Student: A phenylalanine lies among aliphatic side chains on the helices of our target, a DUF86 domain-containing protein from candidate-phyla bacteria, and a nanobody's tryptophan rests against it.

The target is: MKAAKKDYGVYLHDIVSAIGKIRAYTKESRDLFFKDEKTQDAVIRQFSIVGEAAAKLPSSMKGQYAEIPWKQIIGMRNIIVHDYSEIDLTTIWDTIEKGLPVLEKTVVAMLKNLSK

The starting nanobody is: QVQLVESGGGLVQAGGSLRLSCAASGNLSNVYVMGWYRQTPGSQRELVATIEADGGRFAGNTNYVDSVKGRFTISGDNAKNTVYLQMSSLKPEDTAVYYCNLVKDGGRPWETEQYWGQGTQVTVSS

Predicted structure:
């Protein structure tokens, strides 16, 4: 009975929600992020949610926003899932500061286009 | 740093075929998608097709706008650093300037660089 038509808004909302959680967890503090393993784990979980939700979006929708590195975003989920002995916290923090604002702006625009 | 040169456009009758080529040169490391867009006067540029680069090869997933599915095929030749758009069963509504696009890693996490060709005209007469 589940209609799958237009479920893509759910995935876009999941991305926005995950970005908001990352900001809440880190409180815009690099020092907190680098010092607190609980915060690190919570942030990494939210990046996995972003990657999973992005993977479920149709290629045609993502193709309209080619400036967004969808492959990197989805692949970050895979890196987190197949953890190695060292996690690059500097790369994660750089992504929080520089990548998330761009992705958020784009996803908000995608949501507006869906609700037309 | 990257240059894209489109070719293969022209005038063709409805039902006909054309093959567009996009030759890429310059620093092609970390390319992750190439594609074709098209634009008519007074409208915004729209996606036509994309092909993902995977391990330095254009052999990844392809994507098409619905209006061209089954009629257009995007493919790549890694030896020539060239991407093709094979267009078949052409319709007057396919008339547009076709632009090649290339997206690569911008060097920072989740940053990209985009490159565009100058465009090639495709005109489909009825």
């Amino acid at each position: 009975m589940k209609a799958a038509k237009k479920d893509y808004g759910v995935y876009l909302h999941d991305i926005v929600s995950a970005i908001g959680k990352i900001r809440a967890y880190t409180k815009e503090s690099r020092d907190l992020f680098f010092k607190d393993e609980k915060t690190q784990d919570a942030v990494i979980r939210q990046f996995s949610i972003v990657g999973e939700a992005a993977a479920k979006l149709p290629s045609s929708m993502k193709g309209q926003y080619a400036e967004i590195p969808w492959k990197q975003i989805i692949g970050m989920r895979n890196i987190i899932v197949h953890d190695y002995s060292e996690i690059d916290l500097t790369t994660i923090w750089d992504t929080i500061e520089k990548g998330l604002p761009v992705l958020e702006k784009t996803v908000v625009a995608m949501l507006k286009n869906l609700s037309k | 740093q990257v240059q894209l040169v489109e070719s293969g456009g022209g005038l063709v009758q409805a039902g006909g075929s054309l093959r567009l080529s996009c030759a890429a040169s310059g620093n092609l490391s970390n390319v992750y998608v190439m594609g074709w867009y098209r634009q008519t006067p007074g409208s915004q540029r729209e996606l036509v097709a994309t092909i993902e680069a995977d391990g330095g090869r254009f052999a990844g997933n392809t994507n098409y706008v619905d209006s061209v599915k089954g009629r257009f095929t995007i493919s790549g030749d890694n030896a020539k650093n060239t991407v093709y758009l094979q267009m078949s069963s052409l319709k007057p509504e396919d008339t547009a300037v076709y632009y090649c696009n290339l997206v690569k890693d911008g060097g920072r996490p989740w940053e990209t660089e985009q490159y565009w060709g100058q465009g090639t005209q495709v005109t489909v007469s009825s």

How do they meet?

Tutor: All structures and binding effects here are computed, not measured. Numbering runs sequentially along each chain. The nanobody's Trp110, in CDR3, nestles among target residues including Phe47, Ile73, Met76, Leu100 and Leu103, while its CDR1 and other parts of CDR3 meet the target loop from Ala66 to Pro69. Each round mutates the parent, meaning the best nanobody so far.

Student: What does Thr112→Lys do in CDR3?

Tutor: It is predicted to be very damaging. Threonine hydrogen-bonds to the backbone of target Glu67 and touches Pro69; with lysine, the nanobody cannot be placed reliably. A long, charged chain probably cannot replace a short hydroxyl so near the loop.

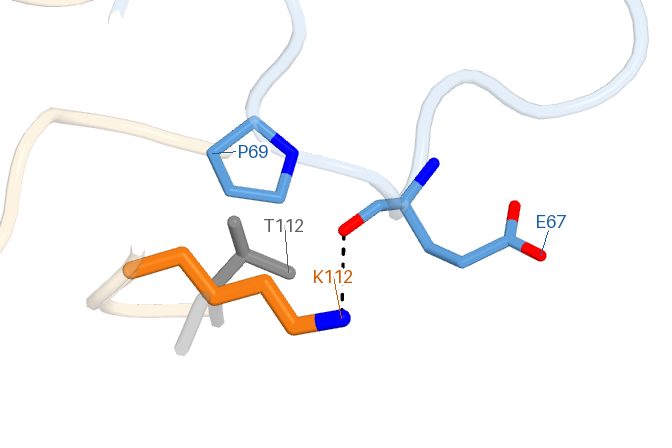
Thr112→Lys beside target Glu67 and Pro69, with the old side chain gray, the new one orange and target residues blue. Throughout, dashed lines are the polar contacts of just the one model drawn; the description keeps to bonds found in a majority of the models.

Student: And Tyr32→Asp in CDR1, with Asn101→Asp in CDR3?

Tutor: The pair ranks far lower, with no dependable binding geometry. Tyr32 lies against target Pro69 and Lys71, whereas Asn101 only grazes Ala66. Losing the ring may be costly, but either mutation could be responsible.

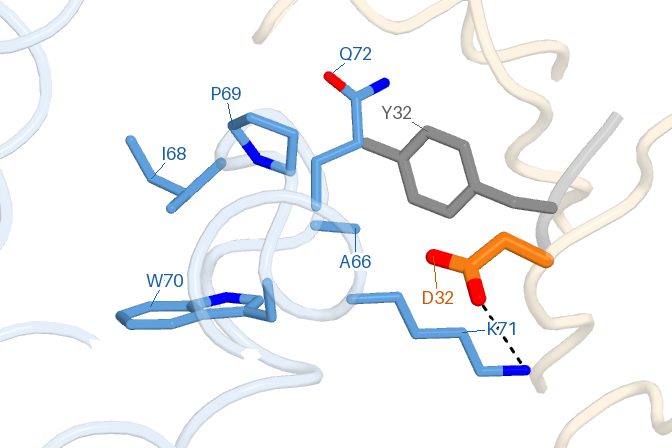
Tyr32→Asp with target Pro69, Trp70 and Lys71.

Student: Suppose Asn101→Asp comes with Asp105→Lys, also in CDR3.

Tutor: Predicted affinity decreases sharply, and the docking is again uncertain. Asp105 only brushes target Gln72, so these faint contacts explain little. Asp101 is common to both pairs, which makes it suspect without isolating it.

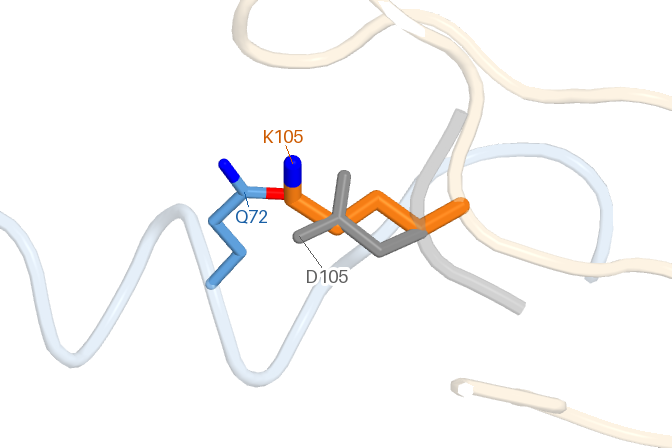
Asp105→Lys near target Gln72.

Student: What about Val103→Asn in CDR3?

Tutor: It is predicted to be tolerated, ranking about level. Both side chains skim target Ala66, which may be why polarity matters little. The nanobody's Gln114 loses contact with target Glu67 at no evident cost.

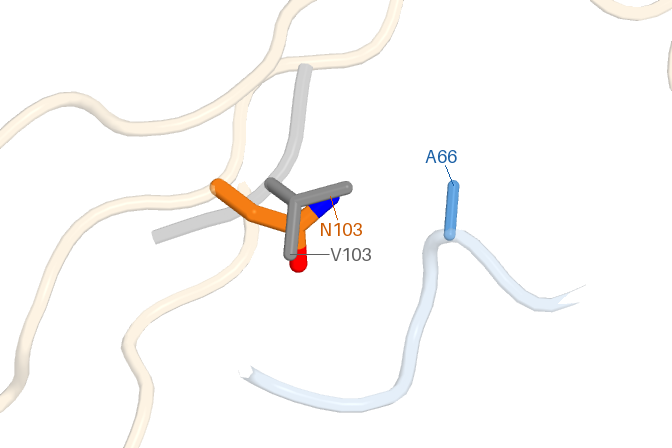
Val103→Asn near target Ala66.

Student: How does Val103→Pro fare with Thr112→Tyr?

Tutor: The modelled interface deteriorates severely, leaving no trustworthy placement. Proline could distort CDR3 near target Ala66, and tyrosine could crowd the spot where threonine bonds to target Glu67. Their effects cannot be separated.

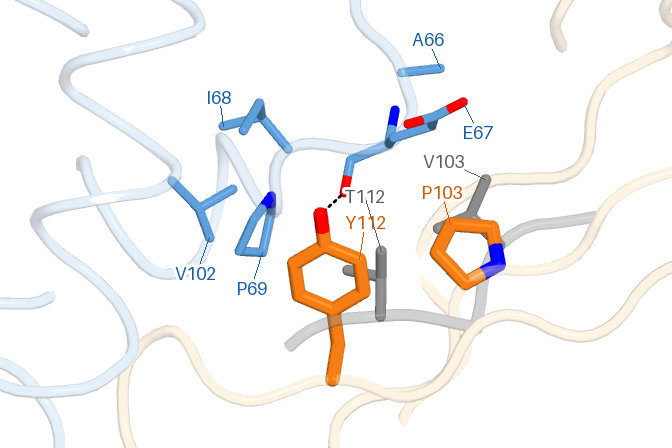
Val103→Pro and Thr112→Tyr with target Ala66, Glu67 and Pro69.

Student: And Val103→Leu?

Tutor: Predicted affinity is essentially unchanged. Leucine makes fuller contact with target Ala66, and the nanobody's Arg108 gains a salt bridge to target Asp94, while its Gln114 leaves Glu67. The parent remains the starting design.

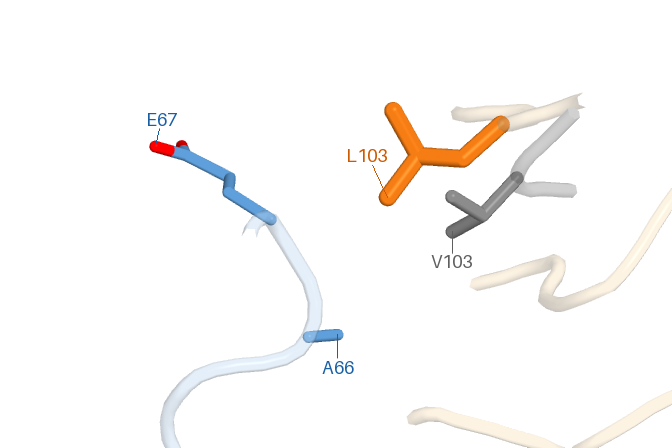
Val103→Leu beside target Ala66 and Glu67.

Student: What happens with Tyr32→Trp plus Ala53→Trp in CDR2?

Tutor: They rank about the same, so neither is kept. Trp32 still covers target Pro69, exchanging Lys71 for Gln72. Ala53 hardly reaches target Lys71, and Trp53 finds no lasting partner, so the extra bulk seems to add nothing.

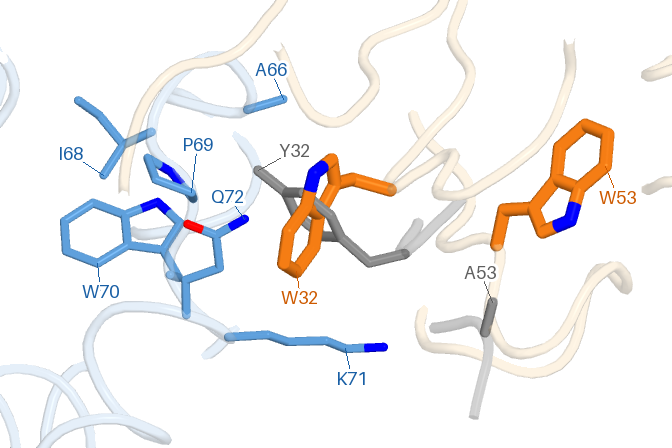
Tyr32→Trp and Ala53→Trp with target Pro69, Lys71 and Gln72.

Student: What of Asp105→Leu with Thr112→Ser?

Tutor: This is predicted to be advantageous and becomes the parent. Serine keeps the hydrogen bond to target Glu67's backbone but gives up Pro69. Leucine lightly touches Pro69 as well as Gln72, and the nanobody's Arg108 pairs with target Asp94. A nonpolar neighbor may suit the proline better than a carboxylate, though neither mutation can take sole credit.

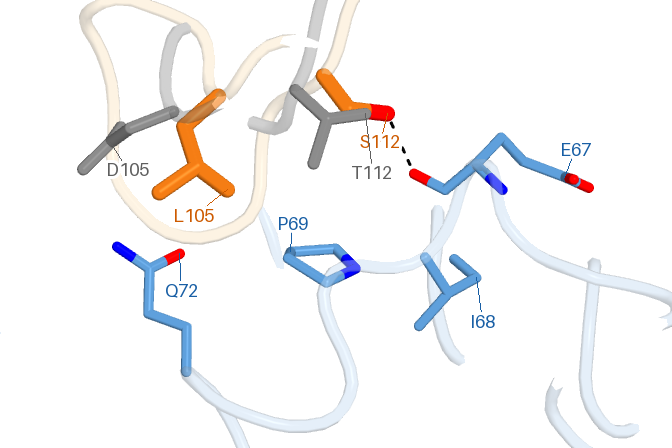
Asp105→Leu and Thr112→Ser with target Glu67, Pro69 and Gln72.

Student: How about Pro109→Tyr in CDR3?

Tutor: It is expected to be a weaker binder. Tyrosine retains proline's contact with target Thr91, adds Met76 and hydrogen-bonds through backbone to Thr95. Those gains don't explain the decline; perhaps proline's rigidity helps position the neighboring Trp110.

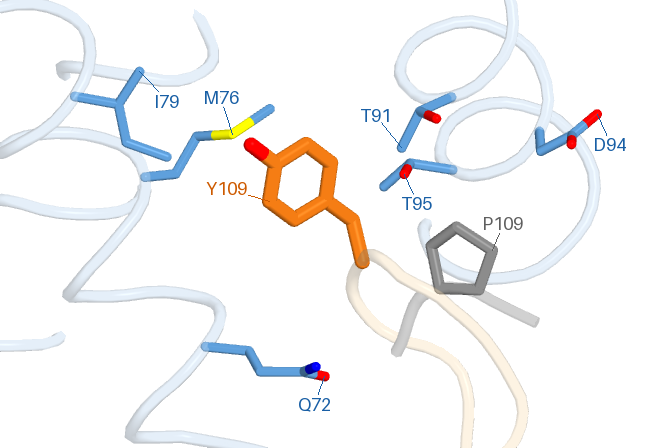
Pro109→Tyr with target Met76, Thr91 and Thr95.

Student: And Tyr32→Phe?

Tutor: Predicted affinity increases, and Phe32 is carried forward. In the parent, tyrosine touches target Pro69 and Lys71 and hydrogen-bonds to the backbone of Trp70 and Lys71. Phenylalanine instead lies along Glu67, Ile68 and Pro69, so shedding the hydroxyl may let the ring settle against the loop. The nanobody's Asn63 and Val103 gain contact with target Gly63 and Glu67 respectively, while its Leu47 leaves Gly63 and its Arg108 loses the salt bridge.

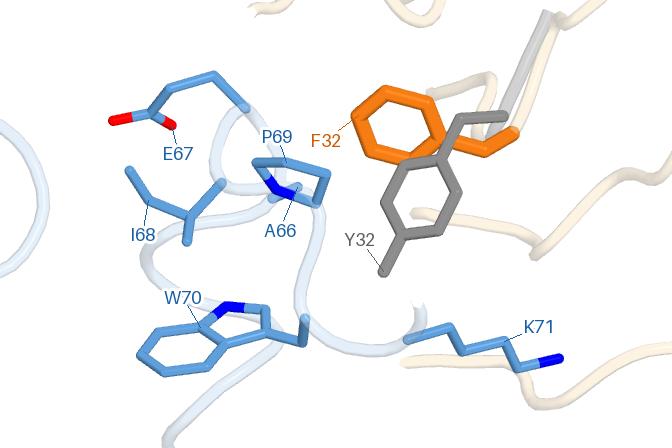
Tyr32→Phe along target residues Ala66 to Lys71.

Student: What does Val33→Tyr do next door?

Tutor: It ranks much lower. Both residues contact target Ala66. The nanobody's Asn63 gains a hydrogen bond to target Ser60's backbone, but its Val103 loses Glu67. The larger ring may nudge the loop contacts out of place, though the size of the drop is unexplained.

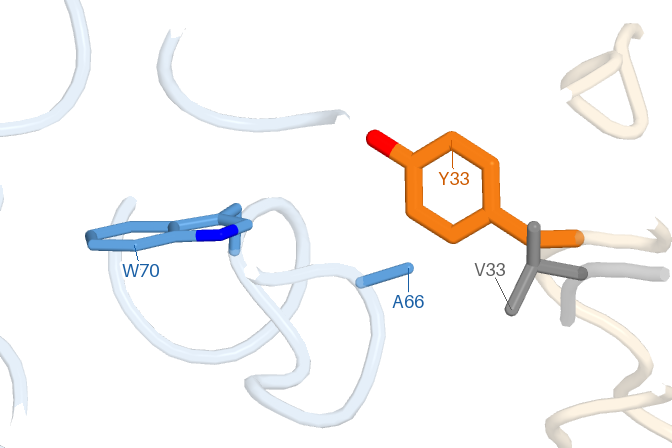
Val33→Tyr with target Ala66 and Trp70.

Student: Consider Pro109→Asp with Trp110→Arg.

Tutor: A far weaker binder is expected, with no credible docked arrangement. In this parent, Pro109 rests on target Asp94 and Thr95, and Trp110 fills the pocket around Phe47 while bonding through backbone to Gln72. Burying arginine there is probably costly, and aspartate could repel Asp94.

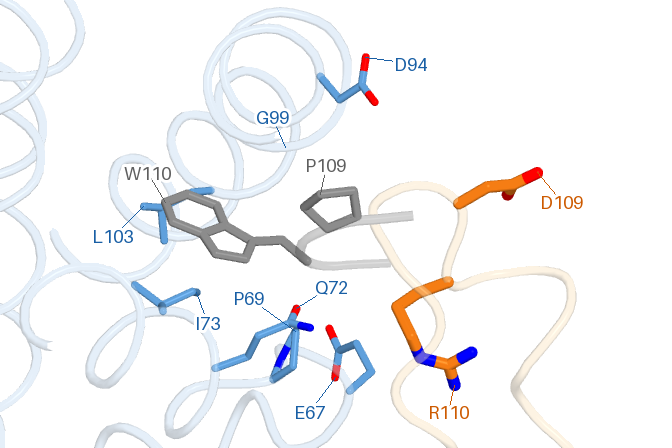
Pro109→Asp and Trp110→Arg laid onto the parent's pose, with target Gln72, Ile73, Asp94 and Leu103.

Student: What about Glu111→Lys in CDR3?

Tutor: Predicted affinity decreases steeply, and the placement becomes unreliable. Glu111 scarcely meets target Pro69 and Gln72, so lost contacts hardly account for it. Positive charge may be unwelcome near a site bearing Lys71 and Lys98.

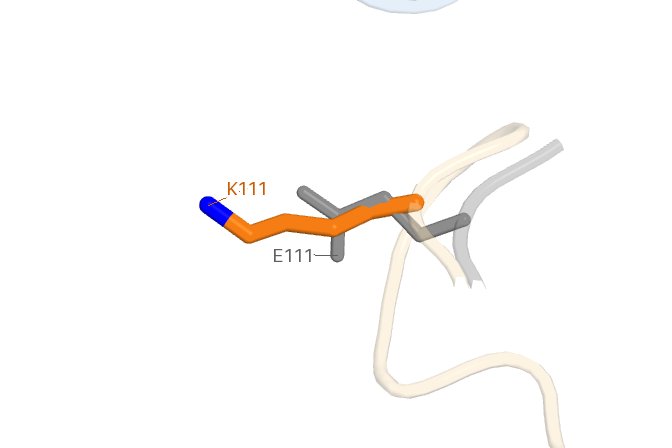
Glu111→Lys, with no target residue close enough to draw.

Student: And Arg108→His with Glu111→Thr?

Tutor: The modelled interface improves greatly, giving a new parent. Arg108 presses against target Lys98, positive beside positive. Histidine, mostly neutral, keeps that contact and both touches and hydrogen-bonds to Asp94. Thr111 makes only glancing contact with target Pro69, Lys98 and Val102. Relief of repulsion is a plausible reason, but the gain belongs to the pair.

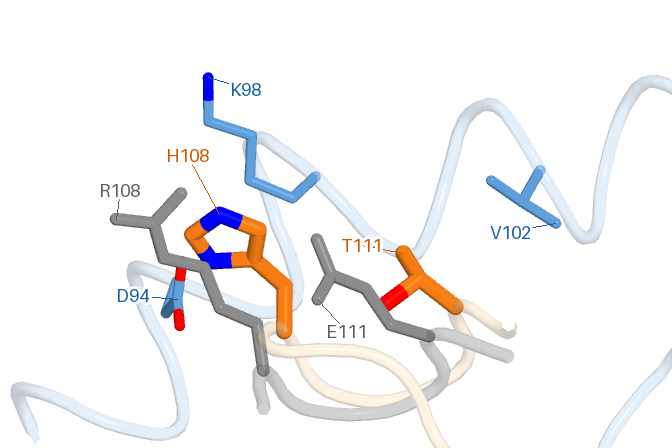
Arg108→His and Glu111→Thr with target Asp94, Lys98 and Val102.

Student: How do Trp110→Lys and Ser112→His fare?

Tutor: Together they are predicted to be highly damaging, and no convincing complex forms. Lysine replaces the ring in the target's greasy pocket with a charge, while histidine replaces the small hydroxyl bonded to target Glu67. Either could suffice.

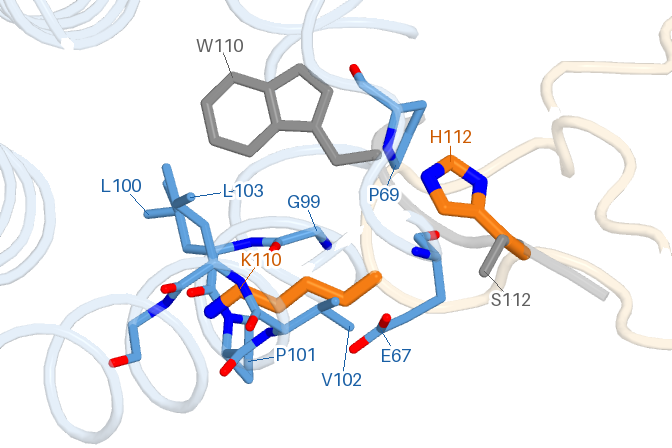
Trp110→Lys and Ser112→His laid onto the parent's pose, with target Glu67, Pro69, Leu100 and Leu103.

Student: What of Trp110→Tyr with Gln114→His in CDR3?

Tutor: That ranks lower. Tyrosine keeps most pocket contacts and the backbone bond to target Gln72, but misses Met76. His114 touches target Glu67 as glutamine does. Elsewhere, the nanobody's Asn61 gains a hydrogen bond to target Ser59 and its Val103 loses Glu67. The smaller ring may underfill the pocket, though histidine could contribute.

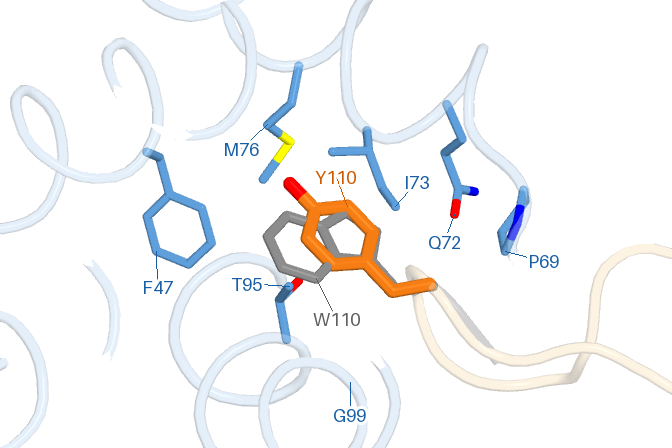
Trp110→Tyr with target Phe47, Ile73 and Met76.

Student: And Phe32→Leu with Glu52→Lys in CDR2?

Tutor: The modelled interface deteriorates markedly. Leucine keeps target Pro69 but loses Glu67 and Ile68. Glu52 forms a salt bridge with target Lys71, whereas lysine, sharing its charge, has no stable contact. Both losses plausibly matter.

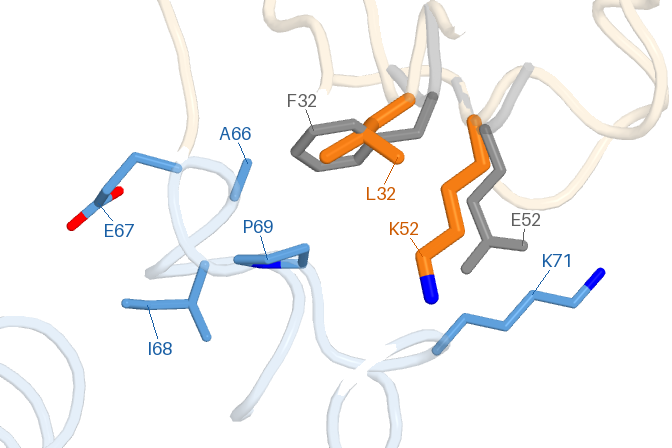
Phe32→Leu and Glu52→Lys with target Glu67, Ile68, Pro69 and Lys71.

Student: Which design is best overall?

Tutor: The one carrying Tyr32→Phe, Asp105→Leu, Arg108→His, Glu111→Thr and Thr112→Ser. It ranks far higher than the start, with a confidently predicted interface.

Its sequence is: QVQLVESGGGLVQAGGSLRLSCAASGNLSNVFVMGWYRQTPGSQRELVATIEADGGRFAGNTNYVDSVKGRFTISGDNAKNTVYLQMSSLKPEDTAVYYCNLVKLGGHPWTSEQYWGQGTQVTVSS

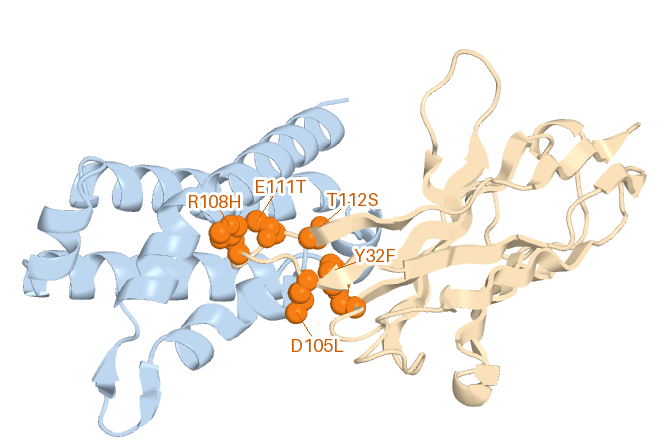
The final complex, target pale blue and nanobody pale orange, with side chains that differ from the start as orange spheres.

Student: So what does this target want from a binder?

Tutor: The predictions favor a large aromatic in the target's Phe47 pocket, supplied by Trp110, with Pro109 beside it. Along the target's Ala66 to Pro69 loop, they favor phenylalanine at binder position 32, compact valine at 33 and a small hydroxyl at 112 for Glu67's backbone. Binder Leu105 also rests on Pro69 in the best design, while position 103 accepts valine, leucine or asparagine. The target's charged residues appear to suit Glu52 opposite Lys71, and His108, introduced together with Thr111, beside Asp94 and Lys98.

The predictions disfavor tyrosine at binder positions 33 and 109, and lysine at 111 or 112. On the evidence of paired mutations only, they also argue against charge at 110, rings at 112, aspartate at 101, a non-aromatic residue at 32 and reversing the charge at 52.